Scientist: A leucine stands out in a loop of our target, Protein yippee-like from Gnathostomata, just where helices and a long loop of the starting minibinder converge.

The target is: MVKVTKSKTFQAYLPNCHRTYSCVHCRAHLANHDELISKSFQGSQGRAYLFNSVVNVGCGPAEERVLLTGLHAVADIYCENCKTTLGWKYEHAFESSQKYKEGKFIIELAHMVKDNGWE

The starting binder is: PSLEAFIEEYIKAIEEILSKVSPENFDKASKFVRRKMKEVKTAEELIEIFKRILEGSGKSPVSLGGDVDIDNPEQVRQAEKYKKIVEDLLKRLQ

Co-folded model of the target and the binder:
């Protein structure tokens, strides 16, 4: 029988490949920097980041809201570990120009810290 | 001016903004705002709504914060215009 070792696919092992954002209150991991889409959003308490995906995050019910970028359905999101409010998820964007936000998550900077791999 | 006059002034201002930012869904967005504003019975309620808009609360009829891409000049301009309109209305109500 030929020995079969599962070879690891080559990965780019960068010194900071695990740059993470964590909940400011409980330090649960919320997102990797690699999932960041934009740093340019303005939140209720200052800057907010748009992420493609997050972890350890629960969602409330989706509700239709009129935003300054048009009609959306959004759900508030919270840290699953400590239940602190984090931001919202764009469940649906009714305007074609806003579709890039669908399924994405806003986390306000006030609710997270840079935790690992930064420097 | 009457409570209804302030509400109408707010609605017309947001409809002007919505015509630019929500053209594909203007009618639905306009009806949503008008329906929410029909629930306002007192000046104190309107004052609270305007304060929450300026605070960026997601429970206001149109949210000011959290959705504006600061790298998009048109979105920033509309947000600043909206903020100034609400600030003026709030000052005149108080």
């Amino acid at each position: 029988m030929v020995k079969v070792t599962k070879s690891k696919t080559f990965q780019a092992y960068l010194p900071n490949c695990h740059r993470t954002y964590s909940c400011v209150h409980c330090r649960a991991h919320l997102a990797n920097h690699d999932e960041l889409i934009s740093k340019s959003f303005q939140g209720s308490q200052g800057r907010a980041y748009l992420f493609n995906s997050v972890v350890n995050v629960g969602c409330g019910p989706a509700e239709e809201r009129v935003l300054l970028t048009g009609l959306h359905a959004v759900a508030d999101i919270y840290c699953e570990n400590c239940k602190t409010t984090l931001g919202w998820k764009y469940e649906h964007a009714f305007e074609s120009s806003q579709k890039y936000k669908e399924g994405k998550f806003i986390i306000e900077l006030a609710h997270m810290v840079k935790d690992n791999g930064w420097e | 001016p009457s409570l209804e006059a302030f509400i109408e002034e707010y609605i017309k201002a947001i409809e002007e903004i919505l015509s630019k930012v929500s053209p594909e869904n203007f009618d639905k967005a306009s009806k949503f705002v008008r329906r929410k504003m029909k629930e306002v019975k007192t000046a104190e309620e309107l004052i609270e709504i305007f304060k929450r808009i300026l605070e960026g609360s997601g429970k206001s009829p149109v949210s000011l914060g959290g959705d504006v891409d600061i790298d998009n000049p048109e979105q920033v301009r509309q947000a600043e215009k909206y903020k100034k309109i609400v600030e003026d209305l709030l000052k005149r109500l108080q």

Colleague: Every structure and binding effect here is a prediction from scoring modelled interfaces, and none is measured.

Scientist: What happens with E55Y in binder helix 3 and D69E in the long loop?

Colleague: The pair is predicted to be harmless, without real gain. Position 55 goes from grazing target S44 to no lasting contact. The longer E69 stays against target F41 and adds a hydrogen bond to Y100, but binder D67 loses its bond to target Y90. The starting design stays.

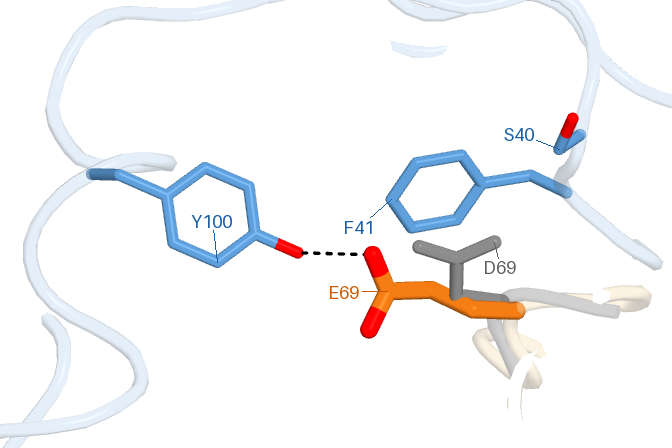
D69E near target S40, F41 and Y100, with the old side chain gray, the new one orange and target residues blue. These views use one predicted model apiece and draw its polar contacts as dashes; the text counts only contacts that most of the models share.

Scientist: And the loop swaps E24M and P61I?

Colleague: They are predicted to diminish binding. Binder E24 hydrogen-bonds to target E95 and S96, whereas methionine, with no polar tip, only brushes E95. Position 61 skims target V66 either way, so the lost bonds are the likelier cause.

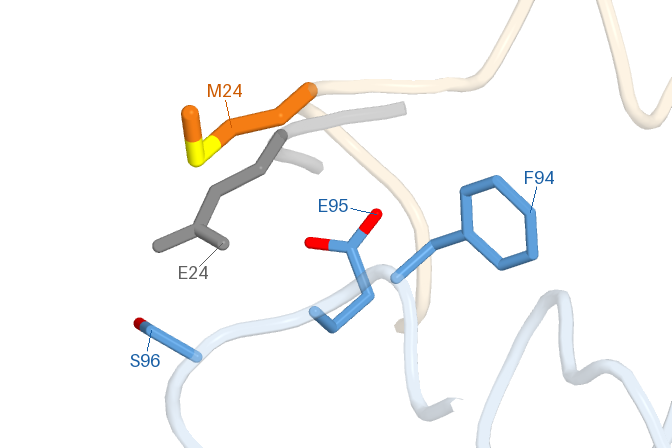
E24M beside target F94, E95 and S96.

Scientist: How about D67N in the long loop, with A79G in helix 4?

Colleague: This mutant is predicted to destabilize the complex. Binder D67 hydrogen-bonds to target T69 and Y90 and forms a salt bridge with K101. Neutral asparagine keeps only the contact with target L67. Position 79 hardly reaches the target in either form, though glycine may also loosen its helix.

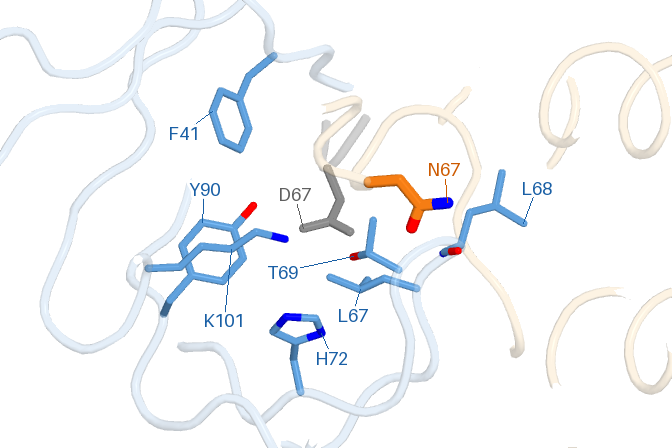
D67N among target L67, T69, Y90 and K101.

Scientist: What about A29I in helix 2, with D69S?

Colleague: Together they are predicted to be harmful. Isoleucine reaches target V66 and L71, but its binder neighbours F32 and V33 lose touch with target E64 and V66 respectively, perhaps through crowding. Serine also gives up the aspartate's contact with target F41.

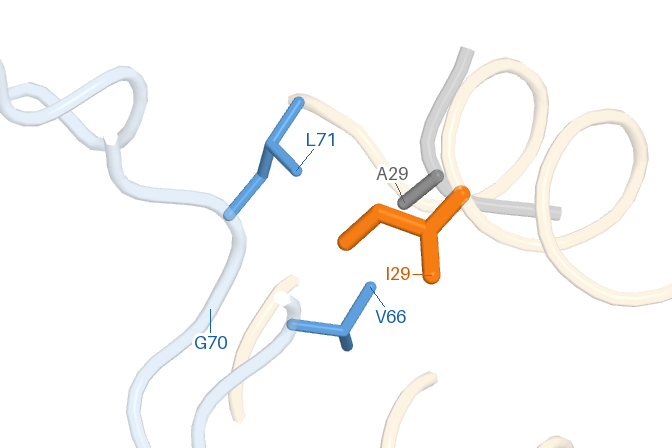
A29I facing target V66, G70 and L71.

Scientist: Suppose we combine F32P, also in helix 2, with D69V?

Colleague: That is predicted to destabilize the complex severely, and no reliable binding arrangement emerges. Binder F32 normally rests against target E64 and V66, and D69 against F41. Proline removes the ring and probably disrupts the helix, though the two swaps can't be separated.

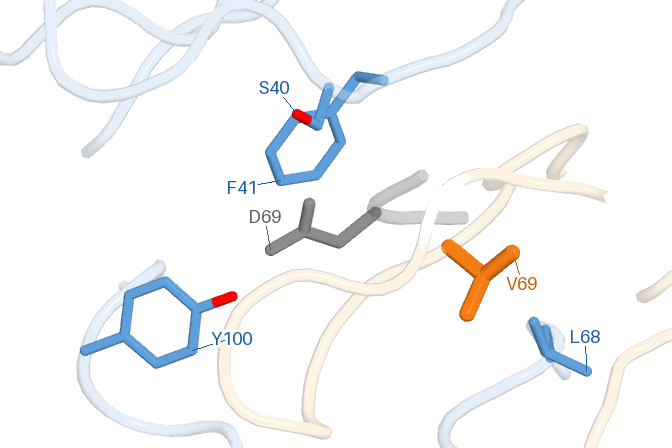
D69V with target S40, F41, L68 and Y100.

Scientist: And S22K, just after helix 1, with F32M?

Colleague: Predicted binding is essentially unchanged. Lysine drops the serine's hydrogen bond to target E95. Methionine holds on to target E64 but not V66, which binder A29 and L64 now touch. A flexible hydrophobic side chain seems an adequate substitute for the ring, but the starting design remains the best so far.

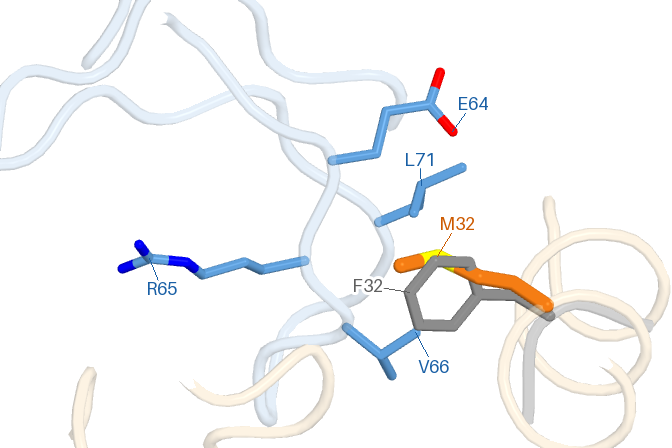
F32M next to target E64, R65, V66 and L71.

Scientist: What do V68G and D69I do to the long loop?

Colleague: They are predicted to diminish binding. Binder V68 shares a backbone hydrogen bond with target Q42 and leans on L68. Glycine does neither, possibly because the loop becomes too flexible. Isoleucine at 69 also loses the contact with target F41.

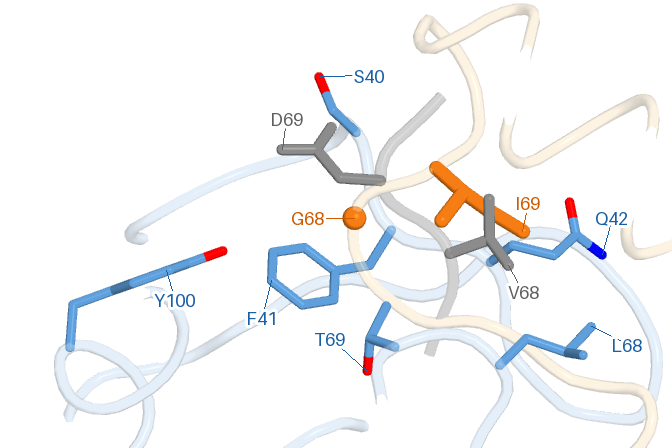
D69I and V68G near target S40, F41, Q42 and L68.

Scientist: In the same loop, what about L64P and G66A?

Colleague: The predicted effect is neutral, so neither is kept. Binder L64 touches target L68, and proline extends that contact to V66 and L67. Alanine, like glycine, only skirts target Q42 through S44, while binder D67 sits less snugly against target Y90.

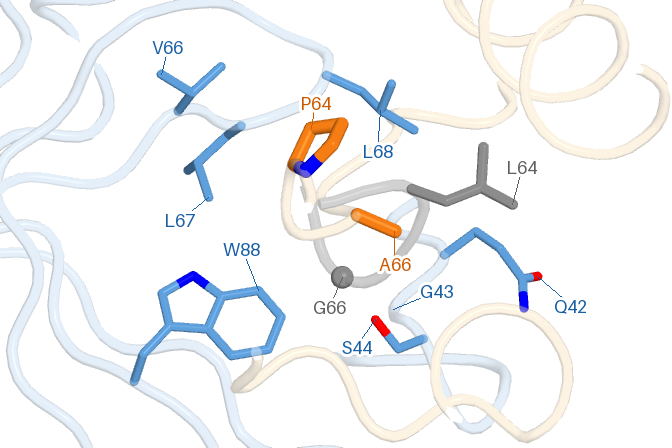
G66A and L64P along target G43, S44, V66, L67 and L68.

Scientist: How does E24Q fare alongside A29I?

Colleague: The combination is predicted to be harmful. Although glutamine can form hydrogen bonds, it keeps none of the glutamate's links to target E95 and S96. Isoleucine gains contact with target V66, but binder N25 loses contacts with target F94 and E95. Either swap could be unsettling this edge.

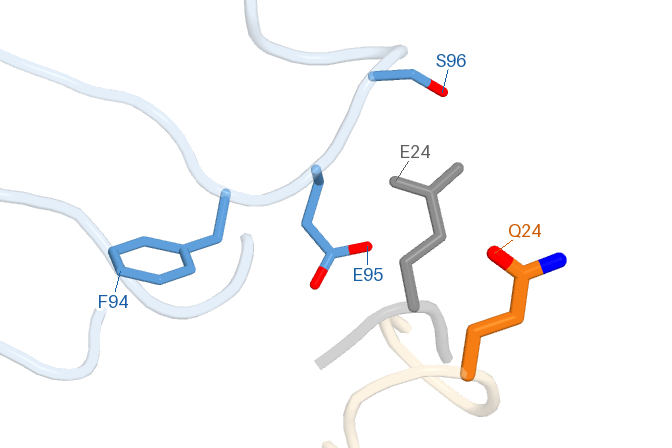
E24Q beside target F94, E95 and S96.

Scientist: And E55N with the loop swap I70Y?

Colleague: These are predicted to be harmless, though no advance. Position 55 loses only a faint contact with target S44. Tyrosine trades the isoleucine's contact with target R47 for a hydrogen bond to Q42. It preserves the backbone bond to target S40, which may matter more than the side chain.

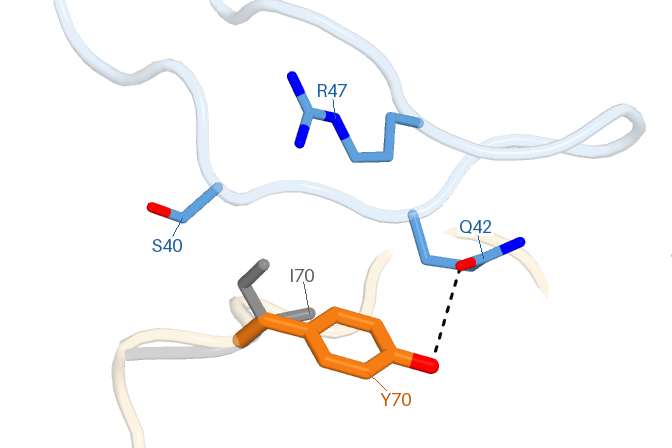
I70Y among target S40, Q42 and R47.

Scientist: What if D67N comes with Y82I in helix 4?

Colleague: Binding is predicted to diminish. This time asparagine hydrogen-bonds to target Y90 and the Q42 backbone, but it still lacks the T69 bond and the K101 salt bridge. Isoleucine, shorter than tyrosine, no longer reaches target L68.

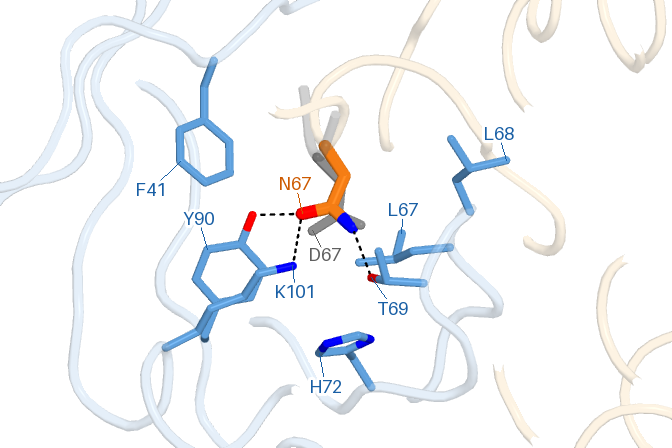
D67N with target L67, T69, Y90 and K101.

Scientist: Then V21M in helix 1, with Y82F?

Colleague: That mutant is predicted to destabilize the complex. Binder V21 and Y82 both touch target L68, and neither replacement does. Methionine lies against target G70 and E95 instead, while binder S22 and E24 each lose a hydrogen bond to E95. The longer side chain may be shifting the binder.

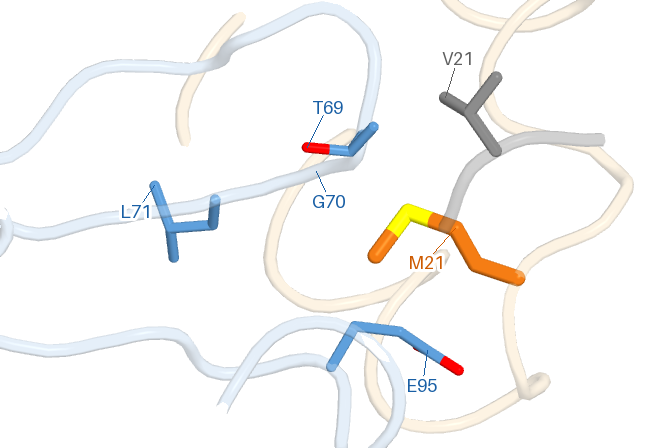
V21M near target T69, G70, L71 and E95, with the old binder laid onto the new pose.

Scientist: What comes of A29S with G66L?

Colleague: They are predicted to boost binding. Leucine settles against target G43 and S44, which glycine only skirted, so it plausibly fills unused space. Serine, like alanine, makes only light contact near target V66. Binder K28 and F32 gain contacts with target F94 and R65 respectively, though binder S22 loses its bond to target E95. Neither swap can take sole credit, and both carry forward in the best design so far.

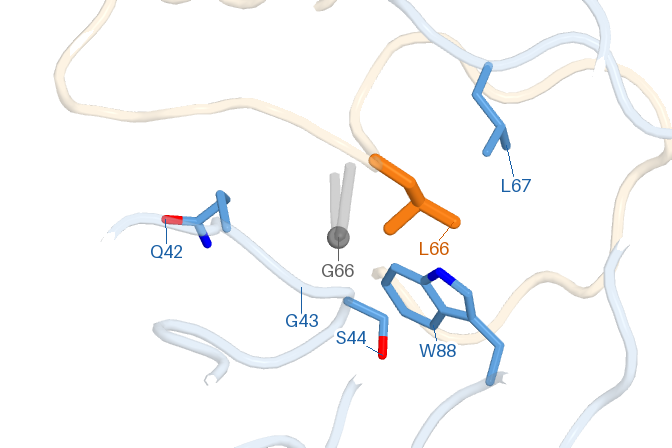
G66L beside target Q42, G43, S44, L67 and W88.

Scientist: On that design, what about the loop swaps S60W and V68S?

Colleague: The pair is predicted to be harmful. Tryptophan finds no stable partner where binder S60 grazed target R65. Serine at 68 retains the backbone bond to target Q42 but loses the valine's close fit against Q42 and L68. With the glycine result, this suggests that nonpolar bulk matters here.

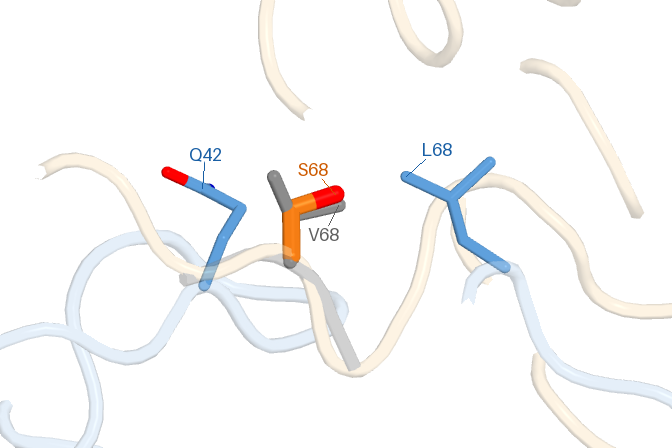
V68S next to target Q42 and L68.

Scientist: And D67E, with Q75N in helix 4?

Colleague: They are predicted to diminish binding sharply. Glutamate keeps the bonds to target T69, Y90 and K101 and adds contact with F41 and W88, but loses the backbone bond to Q42. The shorter N75 lets go of target L68. An extra carbon at 67 might strain the loop, but the contacts don't explain so large a drop.

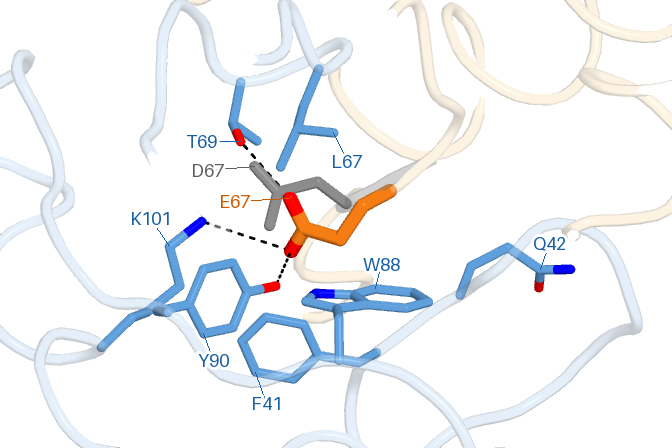
D67E among target F41, Q42, T69, W88, Y90 and K101.

Scientist: How about S29F and D67R?

Colleague: This mutant is predicted to be very harmful, with no dependable model of the complex. Arginine puts a long, positive side chain where aspartate paired with target K101, and phenylalanine replaces a small residue near target V66 and L71. Repulsion, crowding or both could be responsible.

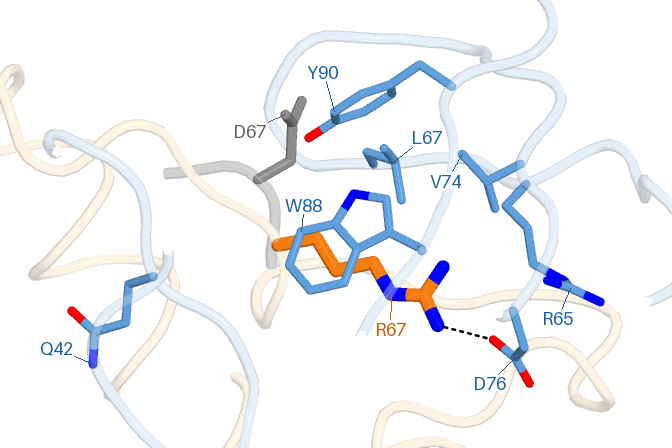
D67R with target Q42, R65, L67, D76, W88 and Y90.

Scientist: What about K28Q in helix 2, with I70D?

Colleague: Predicted stability hardly moves, so the best design so far stands. Position 28 switches from target F94 to L71. Aspartate at 70 loses target F41 and R47 but, like tyrosine earlier, hydrogen-bonds to Q42 and keeps the backbone bond to S40.

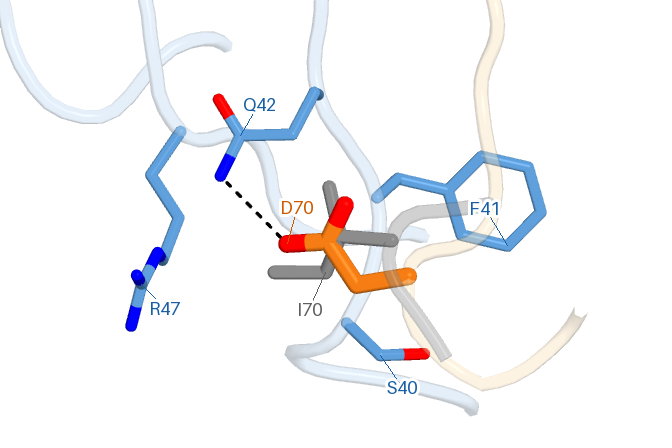
I70D near target S40, F41, Q42 and R47.

Scientist: And V21E with the loop swap S63N?

Colleague: These are predicted to stabilize the complex, and both are kept. Glutamate gives up the valine's contact with target T69 but still touches L68, presumably through its nonpolar stem. Asparagine makes the same backbone bond to target V66 as serine. Binder S22 regains its hydrogen bond to target E95, although that also happens in mutants without any predicted gain, so the contacts leave the benefit largely unexplained.

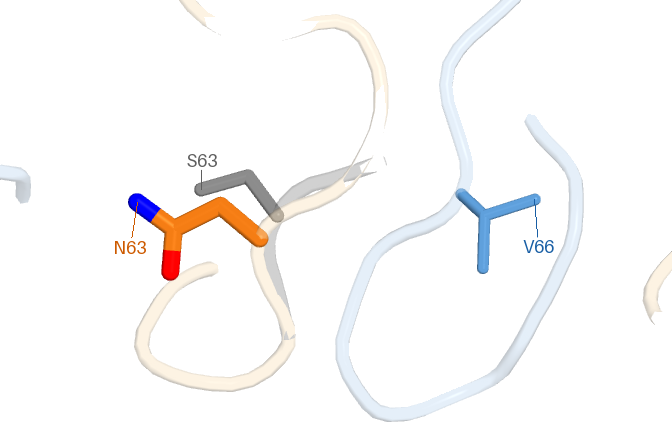
S63N beside target V66.

Scientist: Which design comes out best overall?

Colleague: The one carrying V21E, A29S, S63N and G66L. It is predicted to bind far better than the start, and its interface is modelled with confidence.

Its sequence is: PSLEAFIEEYIKAIEEILSKESPENFDKSSKFVRRKMKEVKTAEELIEIFKRILEGSGKSPVNLGLDVDIDNPEQVRQAEKYKKIVEDLLKRLQ

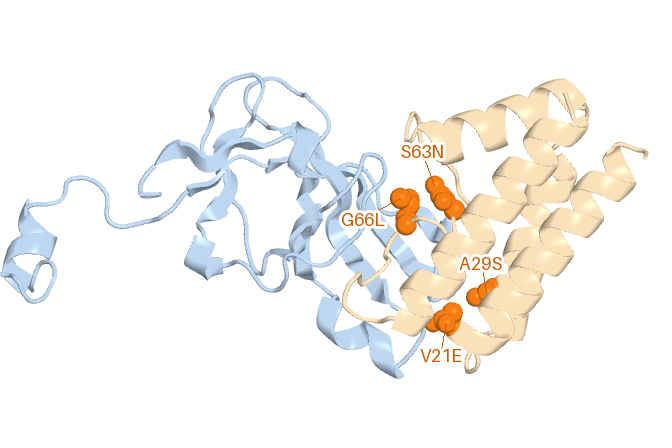
The whole final complex, with the target pale blue, the binder pale orange and side chains that differ from the start as orange spheres.

Scientist: So what does this target want from a binder?

Colleague: Since the swaps come in pairs, preferences at single positions are inferences. The predictions favor a binder loop that forms backbone hydrogen bonds with target S40, Q42, V66 and L68. In that loop, they favor aspartate at 67, a short acid that reaches target T69, Y90 and K101, flanked by leucine at 66 and valine at 68. Binder position 70 accepts varied side chains while its backbone bond holds.

Elsewhere on the binder, they favor glutamate at 24 facing target E95 and S96, a small residue at 29, a hydrophobic one at 32, and side chains at 21 and 75 that touch target L68. They argue against neutralizing, lengthening or reversing the charge of binder D67, trimming V68, replacing E24 or Y82, adding bulk at 29, or putting proline into helix 2.